The target was a TonB C-terminal domain-containing protein from Bacteroidota.

Target sequence: MKNITKTILMSLILFLSISANAQKTPYYNTQEQAIEAAYIAFDNEMNSGELKEWATSKGIKGSYTFDITIGGKKGEVYTVSTIERSEDGEIGHQNSLKNYVKLMRMPFKLPKDRSYKFRYEFKF

Starting nanobody, numbered sequentially: QVQLQESGGGLVQAGDSLRLSCTTSGSLSSFKNLGWFRQAPGEEREFGASIYRDGYTIYADSVKGRFTISRDNAKNTVYLQMNSLKAEDTAVYYCAARREIRGLGASAFDYWGQGTQVTVSS

Folding the sequences together gives this model.
């Protein structure tokens, strides 16, 4: 019994340590870090996140390319500008996606006095 | 058969300027983005600069203000003007191109040149 309890406790300590470290909100203060982190965040949303589920529920089709500006301590989306829509895309879907992206928050912090613009292509 | 060919590398002194060229075998407009990466000895390839089909540019922080990427669609050529060169700019410079936009890292690019050596002596 004591050896089993010690083993379970050591496993729980290791798991809690990994979970605690994984929960710190990253801060990025270079363009390269901020933009690459943004790509990862949007890719996660497109693969298995709330954005993918929302887009599926709306029947969104086609591809949409935006320039997205992010910044601030809360990881805000400041602007979303349309670059391109595929031939099978629809203006109503484009406008809905644009509004959705404008309300997103990045899972990381950015400097207050800077913004970072990147181009992202949403493919449905 | 997409082919990219870099040229213009060489040995220069710190503070000098150098212009790299990358000529493509096809129309530049067929790519959504072209860029320059560099690799110093013992390092991974790192992003330097890229230019989109509509002329929008992105630079790595380490080269911003010193390097300028530009394109000439008529010549199927992308340029990297490098000013105020430093010893840390010593690297093999690679031209890269892509038809899909997926990130800034090297893995996001589909087509690569063979590279051109730039050496900056102090």
């Amino acid at each position: 019994m004591k050896n089993i309890t010690k083993t379970i406790l050591m496993s729980l300590i290791l798991f809690l340590s990994i979970s605690a470290n994984a929960q710190k909100t990253p801060y990025y203060n270079t363009q390269e870090q901020a933009i690459e982190a943004a790509y990862i965040a949007f890719d996660n949303e497109m693969n298995s996140g709330e954005l993918k589920e929302w887009a599926t529920s709306k029947g969104i089709k086609g591809s949409y390319t935006f320039d997205i500006t992010i910044g601030g301590k809360k990881g805000e989306v400041y602007t979303v500008s349309t670059i391109e829509r595929s031939e099978d895309g629809e203006i109503g879907h484009q406008n809905s996606l644009k509004n959705y992206v404008k309300l997103m928050r990045m899972p990381f912090k950015l400097p207050k006095d800077r913004s970072y613009k990147f181009r992202y292509e949403f493919k449905f | 058969q997409v082919q990219l060919q870099e040229s213009g590398g060489g040995l220069v002194q710190a503070g000098d300027s150098l212009r790299l060229s990358c000529t493509t075998s096809g129309s530049l407009s067929s790519f959504k983005n072209l860029g320059w990466f560099r690799q110093a000895p013992g390092e991974e390839r790192e992003f330097g600069a890229s230019i989109y089909r509509d002329g929008y540019t992105i630079y790595a922080d380490s080269v911003k203000g010193r390097f300028t990427i530009s394109r000439d669609n008529a010549k199927n050529t992308v340029y990297l003007q490098m000013n105020s060169l430093k010893a840390e700019d010593t690297a093999v410079y690679y031209c890269a191109a892509r038809r899909e936009i997926r990130g800034l890292g090297a893995s996001a690019f589909d087509y690569w040149g063979q590279g051109t050596q730039v050496t900056v002596s102090s």

All structures and binding effects described here were computed, and only experiments could confirm them.

## Design 1: Y56→F/E100→D

In the starting nanobody, Y56 of CDR2 rested against target K117, and E100 of CDR3 formed a salt bridge with target K123. Y56→F/E100→D appeared to improve predicted binding greatly. F56 lay against target K117, F118 and R119, whereas D100 only grazed K123. Binder I58 and D61 gained packing contacts, and G105 lost a backbone hydrogen bond. Losing the hydroxyl may have let the ring settle against the target strand, although neither replacement was tested alone. This design became the template, the best so far and the basis for further replacements.

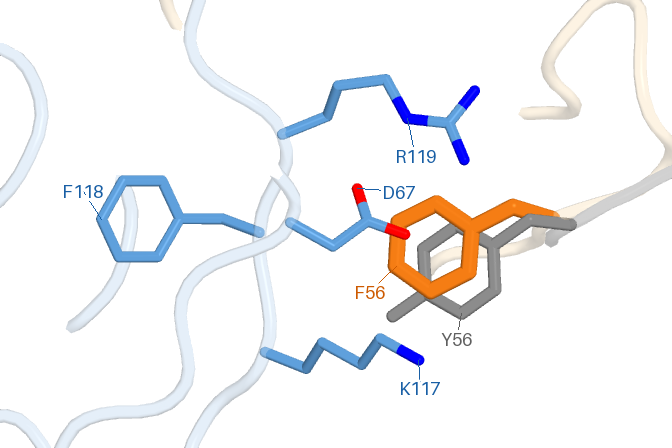
Y56→F beside target D67, K117, F118 and R119, with the old side chain gray, the new one orange and target residues blue. Here and below, any dashes link polar atoms that lie close in one sampled model; the discussion ignores those that don't recur across predictions.

## Design 2: Y52→Q/G105→H

Y52 of CDR2 packed against target R119, and G105 of CDR3 lightly touched target E36. In simulations, the variant bound far less favorably than the template. No reliable binding pose emerged. An aromatic face suits the flat, charged end of arginine, so glutamine may have been a poor substitute; histidine may also have crowded position 105.

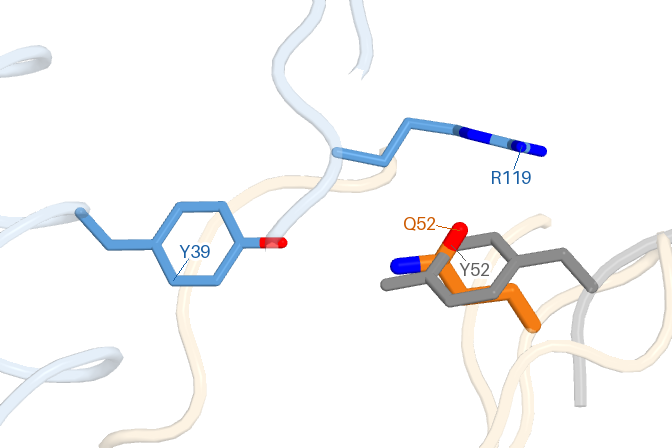
Y52→Q with target Y39 and R119.

## Design 3: Y52→W/F56→R

Both original CDR2 rings touched target R119, and F56 also met K117 and F118. Versus the template, this variant was predicted to be a much weaker binder. Its placement was uncertain. Tryptophan may have been too bulky, and arginine may have been repelled by the target's K117 and R119.

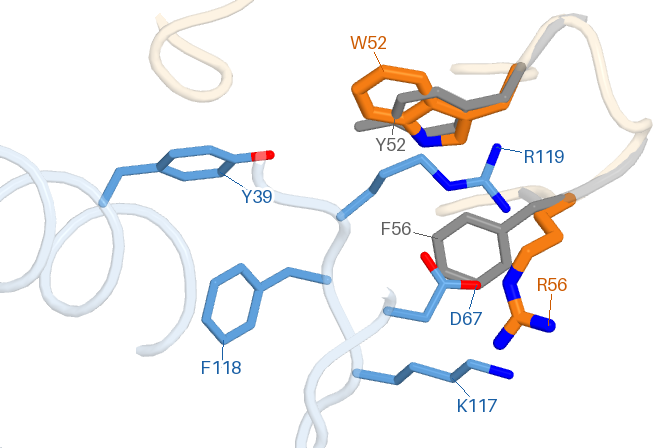
Y52→W/F56→R, overlaid on the template's pose, with target Y39, D67, K117, F118 and R119.

## Design 4: Y52→H/Y59→F

In CDR2, Y52 leaned on target R119, while Y59 barely reached target Q31. The replacements were expected to weaken the complex severely. The model could not position the variant with confidence. Histidine's smaller, more polar ring may have covered R119 poorly, though the lost hydroxyl at 59 could also have mattered.

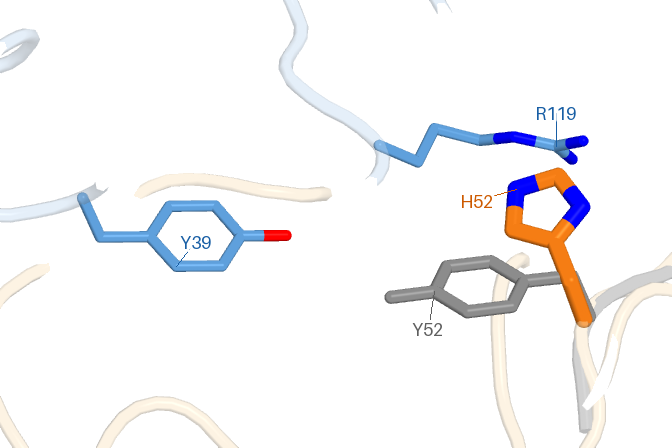
Y52→H, overlaid on the template's pose, with target Y39 and R119.

## Design 5: G105→S/F109→Y

In CDR3, G105 brushed target E36, and F109 had no steady target contact. Once both replacements were introduced, the modelled interaction strengthened. S105 still only brushed E36 and Y109 made no lasting contact, but binder I101 now packed against target E121. The benefit may have been indirect, perhaps through a steadier CDR3 loop. This design became the template.

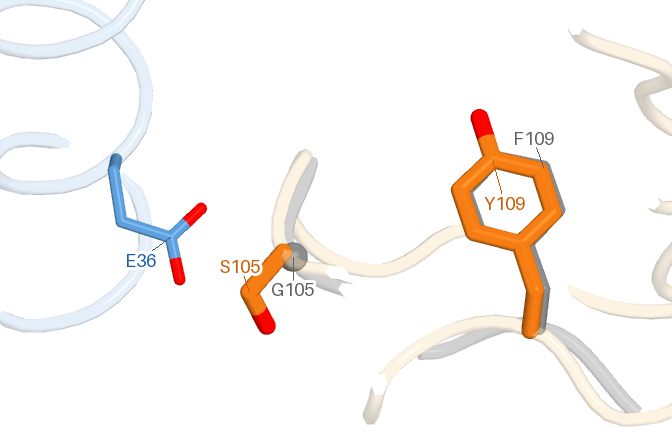
G105→S/F109→Y with target E36.

## Design 6: R98→Q/A106→V

Neither R98 nor A106, both in CDR3, touched the target consistently. According to the structural model, replacing them left binding about the same. The new residues also stayed clear. Binder D100 gained a salt bridge to target K123 and S105 a backbone hydrogen bond to target E36, while L104 lost its packing on target E32. These shifts may have offset one another, and the template was kept.

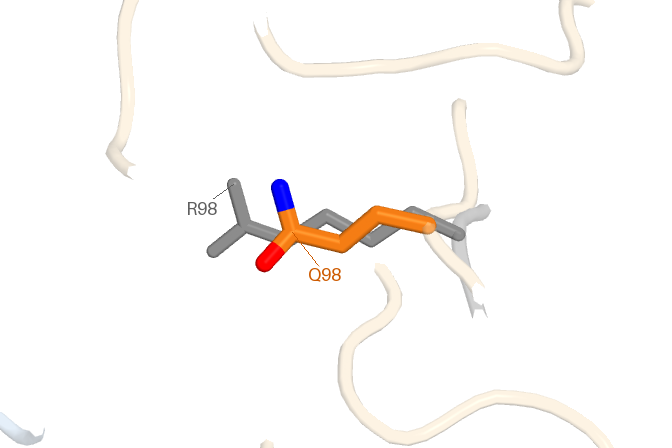
R98→Q, with no target residue close enough to draw.

## Design 7: N33→V/A106→V

N33 of CDR1, like A106, lacked a steady target contact. N33→V/A106→V appeared to impair predicted binding greatly. Neither valine engaged the target; binder S105 gained a backbone hydrogen bond to target E36, and I101 lost contact with target E121. These changes did not explain so large a loss, especially as A106→V had been tolerated in design 6.

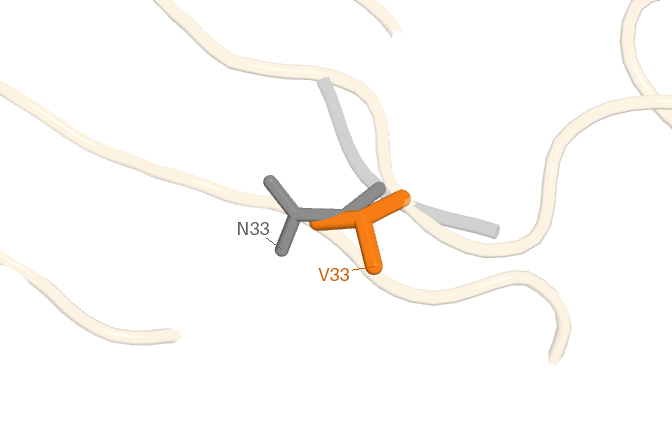
N33→V, with no target residue close enough to draw.

## Design 8: N33→V/D100→G

In the template, neither N33 nor D100 held a lasting contact with the target. The simulated variant bound far less favorably. The new residues made no steady contacts either, but framework D61 lost its packing on target T30 and Q31 and its salt bridge to target R114. Glycine might have loosened CDR3 and shifted the binder.

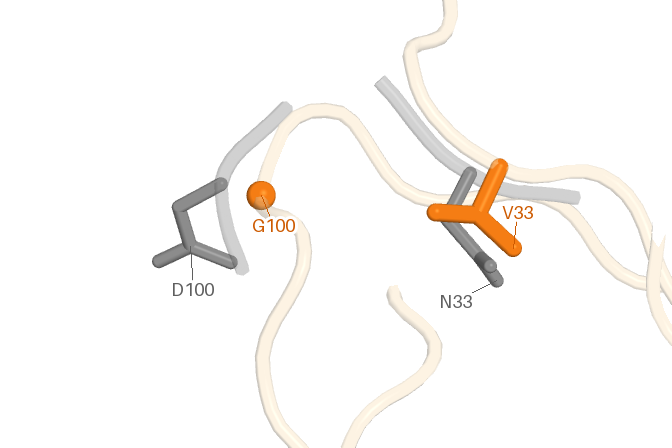
N33→V/D100→G, with no target residue close enough to draw.

## Design 9: Y52→H/L104→E

Y52 lay against target R119. L104 of CDR3 packed on E32 and I35 of a target helix and made a backbone hydrogen bond to E36. Versus the template, the variant was computed to be a far weaker binder, with no dependable pose. Glutamate probably suited neither the greasy I35 nor its acidic neighbors, but Y52→H could also have been responsible.

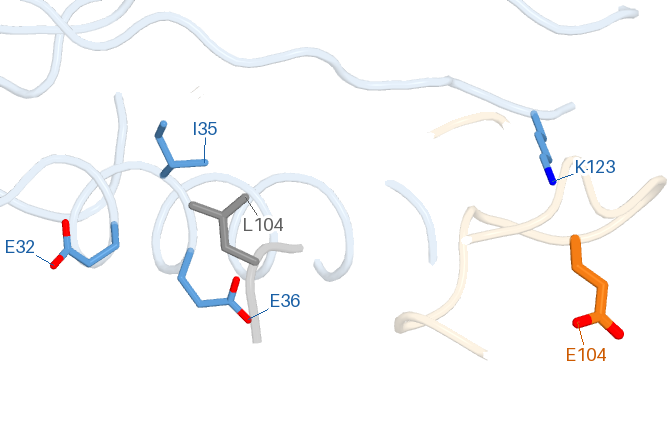
L104→E, overlaid on the template's pose, with target E32, I35, E36 and K123.

## Design 10: L28→I/R99→T

L28 of CDR1 and R99 of CDR3 had no persistent target contacts. Their replacement was expected to leave the complex essentially unchanged. I28 and T99 likewise stayed out of the interface, which probably explained the tolerance, although binder I101 gained contact with target Y120. The template was retained.

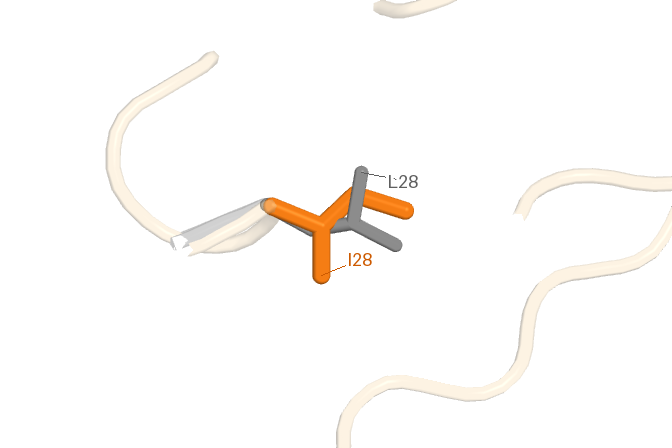
L28→I, with no target residue close enough to draw.

## Design 11: F56→L/R102→K

F56 spanned target K117, F118 and R119, and R102 of CDR3 formed a backbone hydrogen bond with target Y39. With the replacements in place, the predicted interaction weakened. K102 kept that bond, but L56 touched only R119, and binder Y59 lost its backbone hydrogen bond to target Q31. Leucine probably covered the strand less well than a flat ring.

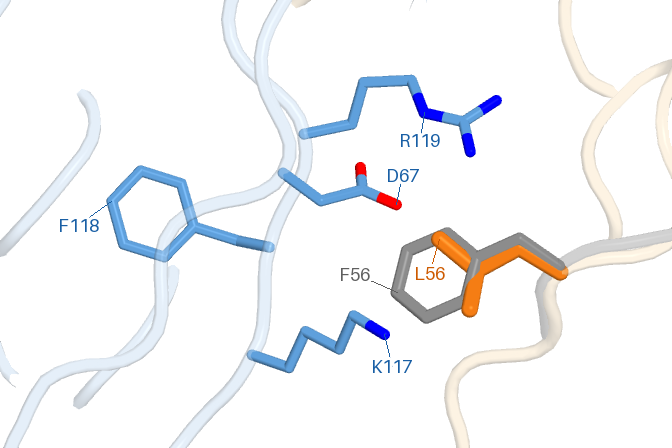
F56→L with target D67, K117, F118 and R119.

## Design 12: F56→W/R102→D

The same residues, F56 on the target strand and R102 at target Y39, were replaced again. According to the model, binding decreased sharply. W56 and D102 preserved the original contacts, yet binder I58 lost its packing on target I35, and D61 on target T30 and Q31. The larger ring may have displaced the binder, or aspartate may have been unfavorable near the acidic helix.

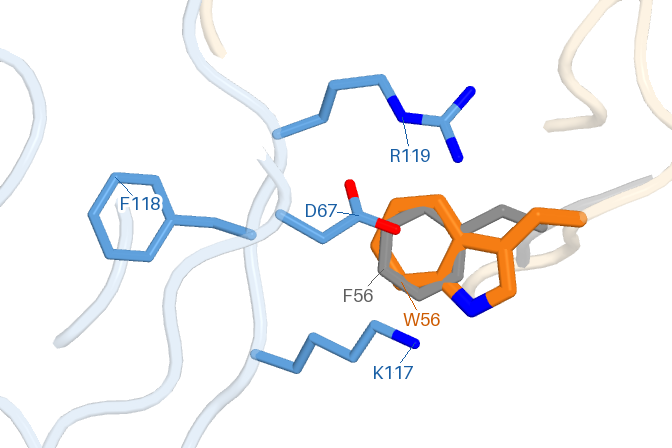
F56→W with target D67, K117, F118 and R119.

## Design 13: I58→L/R102→T

I58 of CDR2 packed against target Q31 and I35, while R102 was hydrogen-bonded to target Y39. The replacements appeared to impair modelled binding substantially. L58 only skimmed target Q31, I35 and K117, and T102 barely met Y39. Binder D61 lost its bonds to target E32 and R114. New bonds from binder K64 to target Q31 and from D100 to target K123 apparently could not make up for the looser fit.

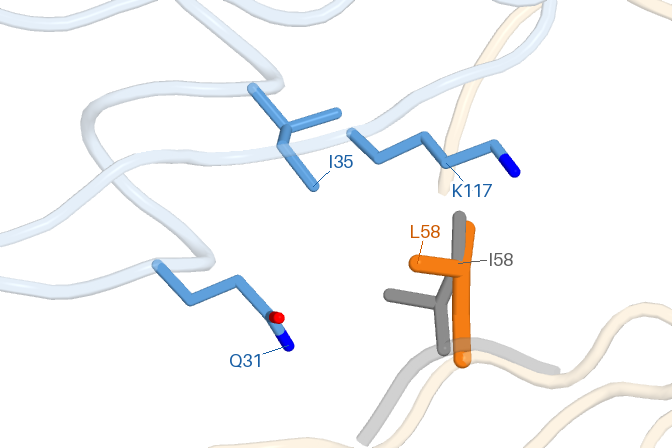
I58→L with target Q31, I35 and K117.

## Design 14: Y52→K/S105→N

Y52 packed on target R119, and S105 grazed target E36. In simulations, the variant bound much less favorably than the template and found no trustworthy pose. Lysine removed the ring and would have brought a positive charge near R119, a plausible cause, though asparagine may have contributed.

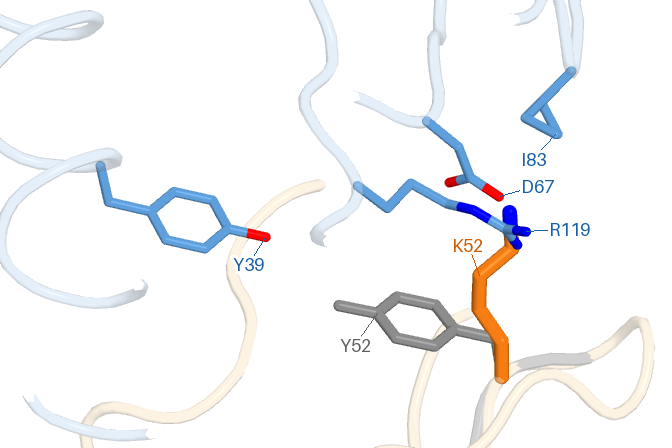
Y52→K, overlaid on the template's pose, with target Y39, D67, I83 and R119.

## Design 15: I58→T/G103→P

I58 sat against target Q31 and I35, and G103 of CDR3 lightly touched target E36 and Y39. Versus the template, this was predicted to be a far weaker binder. Its pose was unresolved. Threonine offered less nonpolar surface, and proline may have distorted the backbone between binder R102 and L104, both of which had bonded to the helix.

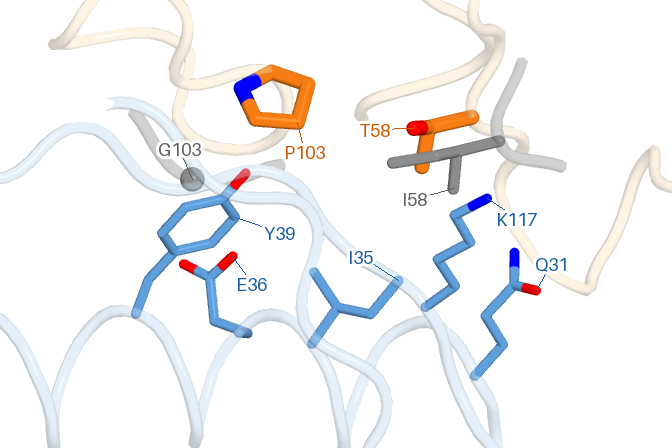
I58→T/G103→P with target Q31, I35, E36, Y39 and K117.

## Design 16: Y59→F/R102→H

Y59 and R102 made backbone hydrogen bonds with target Q31 and Y39, respectively. Replacing them was expected to weaken the complex greatly. F59 retained its bond, whereas H102 scarcely touched Y39. A long, positive side chain may have suited position 102 better, although an effect of Y59→F could not be excluded.

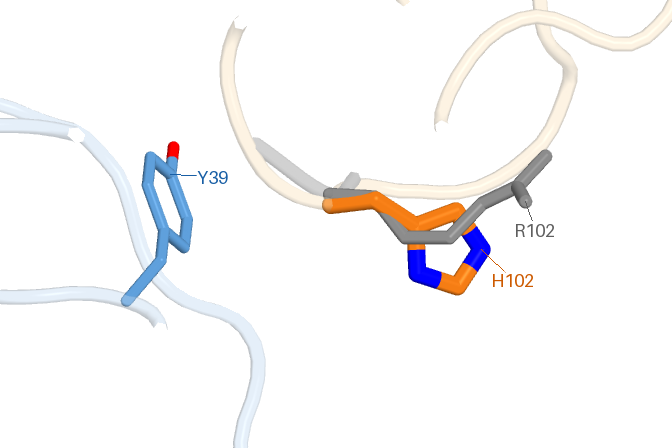
R102→H with target Y39.

## Design 17: N33→V/D100→E

Neither N33 nor D100 contacted the target steadily. After their replacement, the computed interaction persisted almost unaltered, and the template stayed. The longer E100 restored the salt bridge to target K123, V33 made no steady contact, and binder I101 lost its packing on target E121. N33→V was thus tolerated here, suggesting that its effect depended on the accompanying replacement.

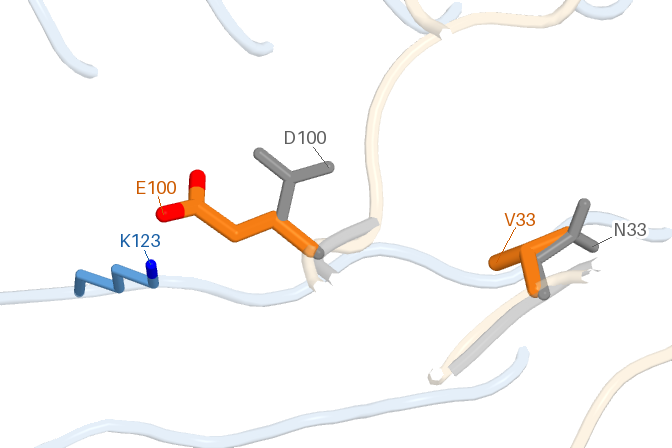
N33→V/D100→E with target K123.

## Design 18: K32→R/D54→E

K32 of CDR1 formed a salt bridge with target E121, and D54 of CDR2 with target R119. According to the structural model, the replacements decreased binding greatly, leaving no credible pose. Both preserved charge but lengthened the side chain, so one or both bridges may have required precise geometry.

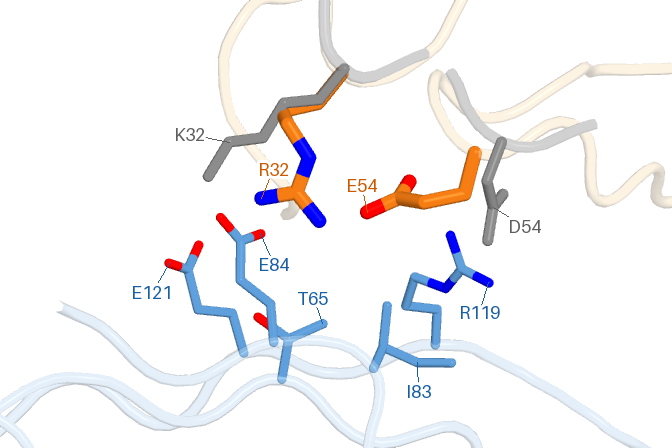
K32→R/D54→E, overlaid on the template's pose, with target T65, I83, E84, R119 and E121.

## The resulting nanobody

Design 5 was best overall, carrying Y56→F/E100→D/G105→S/F109→Y. It was predicted to bind far better than the starting nanobody, with a confidently modelled interface.

Final sequence: QVQLQESGGGLVQAGDSLRLSCTTSGSLSSFKNLGWFRQAPGEEREFGASIYRDGFTIYADSVKGRFTISRDNAKNTVYLQMNSLKAEDTAVYYCAARRDIRGLSASAYDYWGQGTQVTVSS

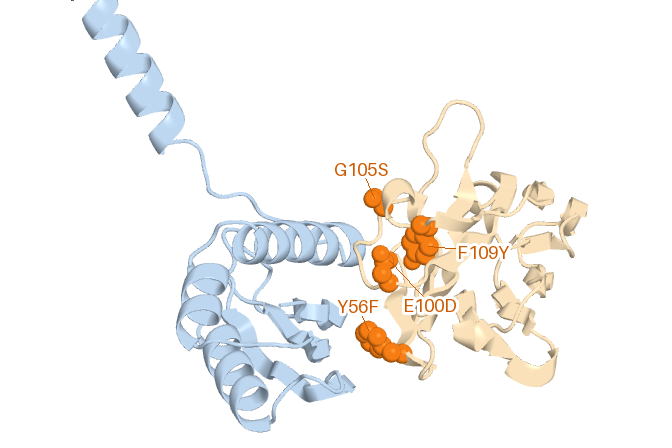
The final complex, with the target pale blue, the binder pale orange and side chains differing from the start as orange spheres.

Along the target strand from K117 to E121, the predictions favored tyrosine at binder position 52, phenylalanine at 56 and nonpolar I101, flanked by salt bridges from K32 and D54. Against the target helix, they favored nonpolar I58 and L104, arginine at 102 and small residues at 103 and 105. Binder Y59, R102 and L104 supplied backbone hydrogen bonds, and framework D61 linked target T30, Q31, E32 and R114. A salt bridge to target K123 seemed dispensable, and binder positions 28, 98 and 99 tolerated the replacements tried.

The predictions disfavored designs that replaced Y52, I58 or R102, resized F56, lengthened both K32 and D54, or placed acidic side chains near the acidic helix. Even residues outside the interface were not reliably safe to change together. Because every replacement came paired with another, these preferences for individual positions remained inferences.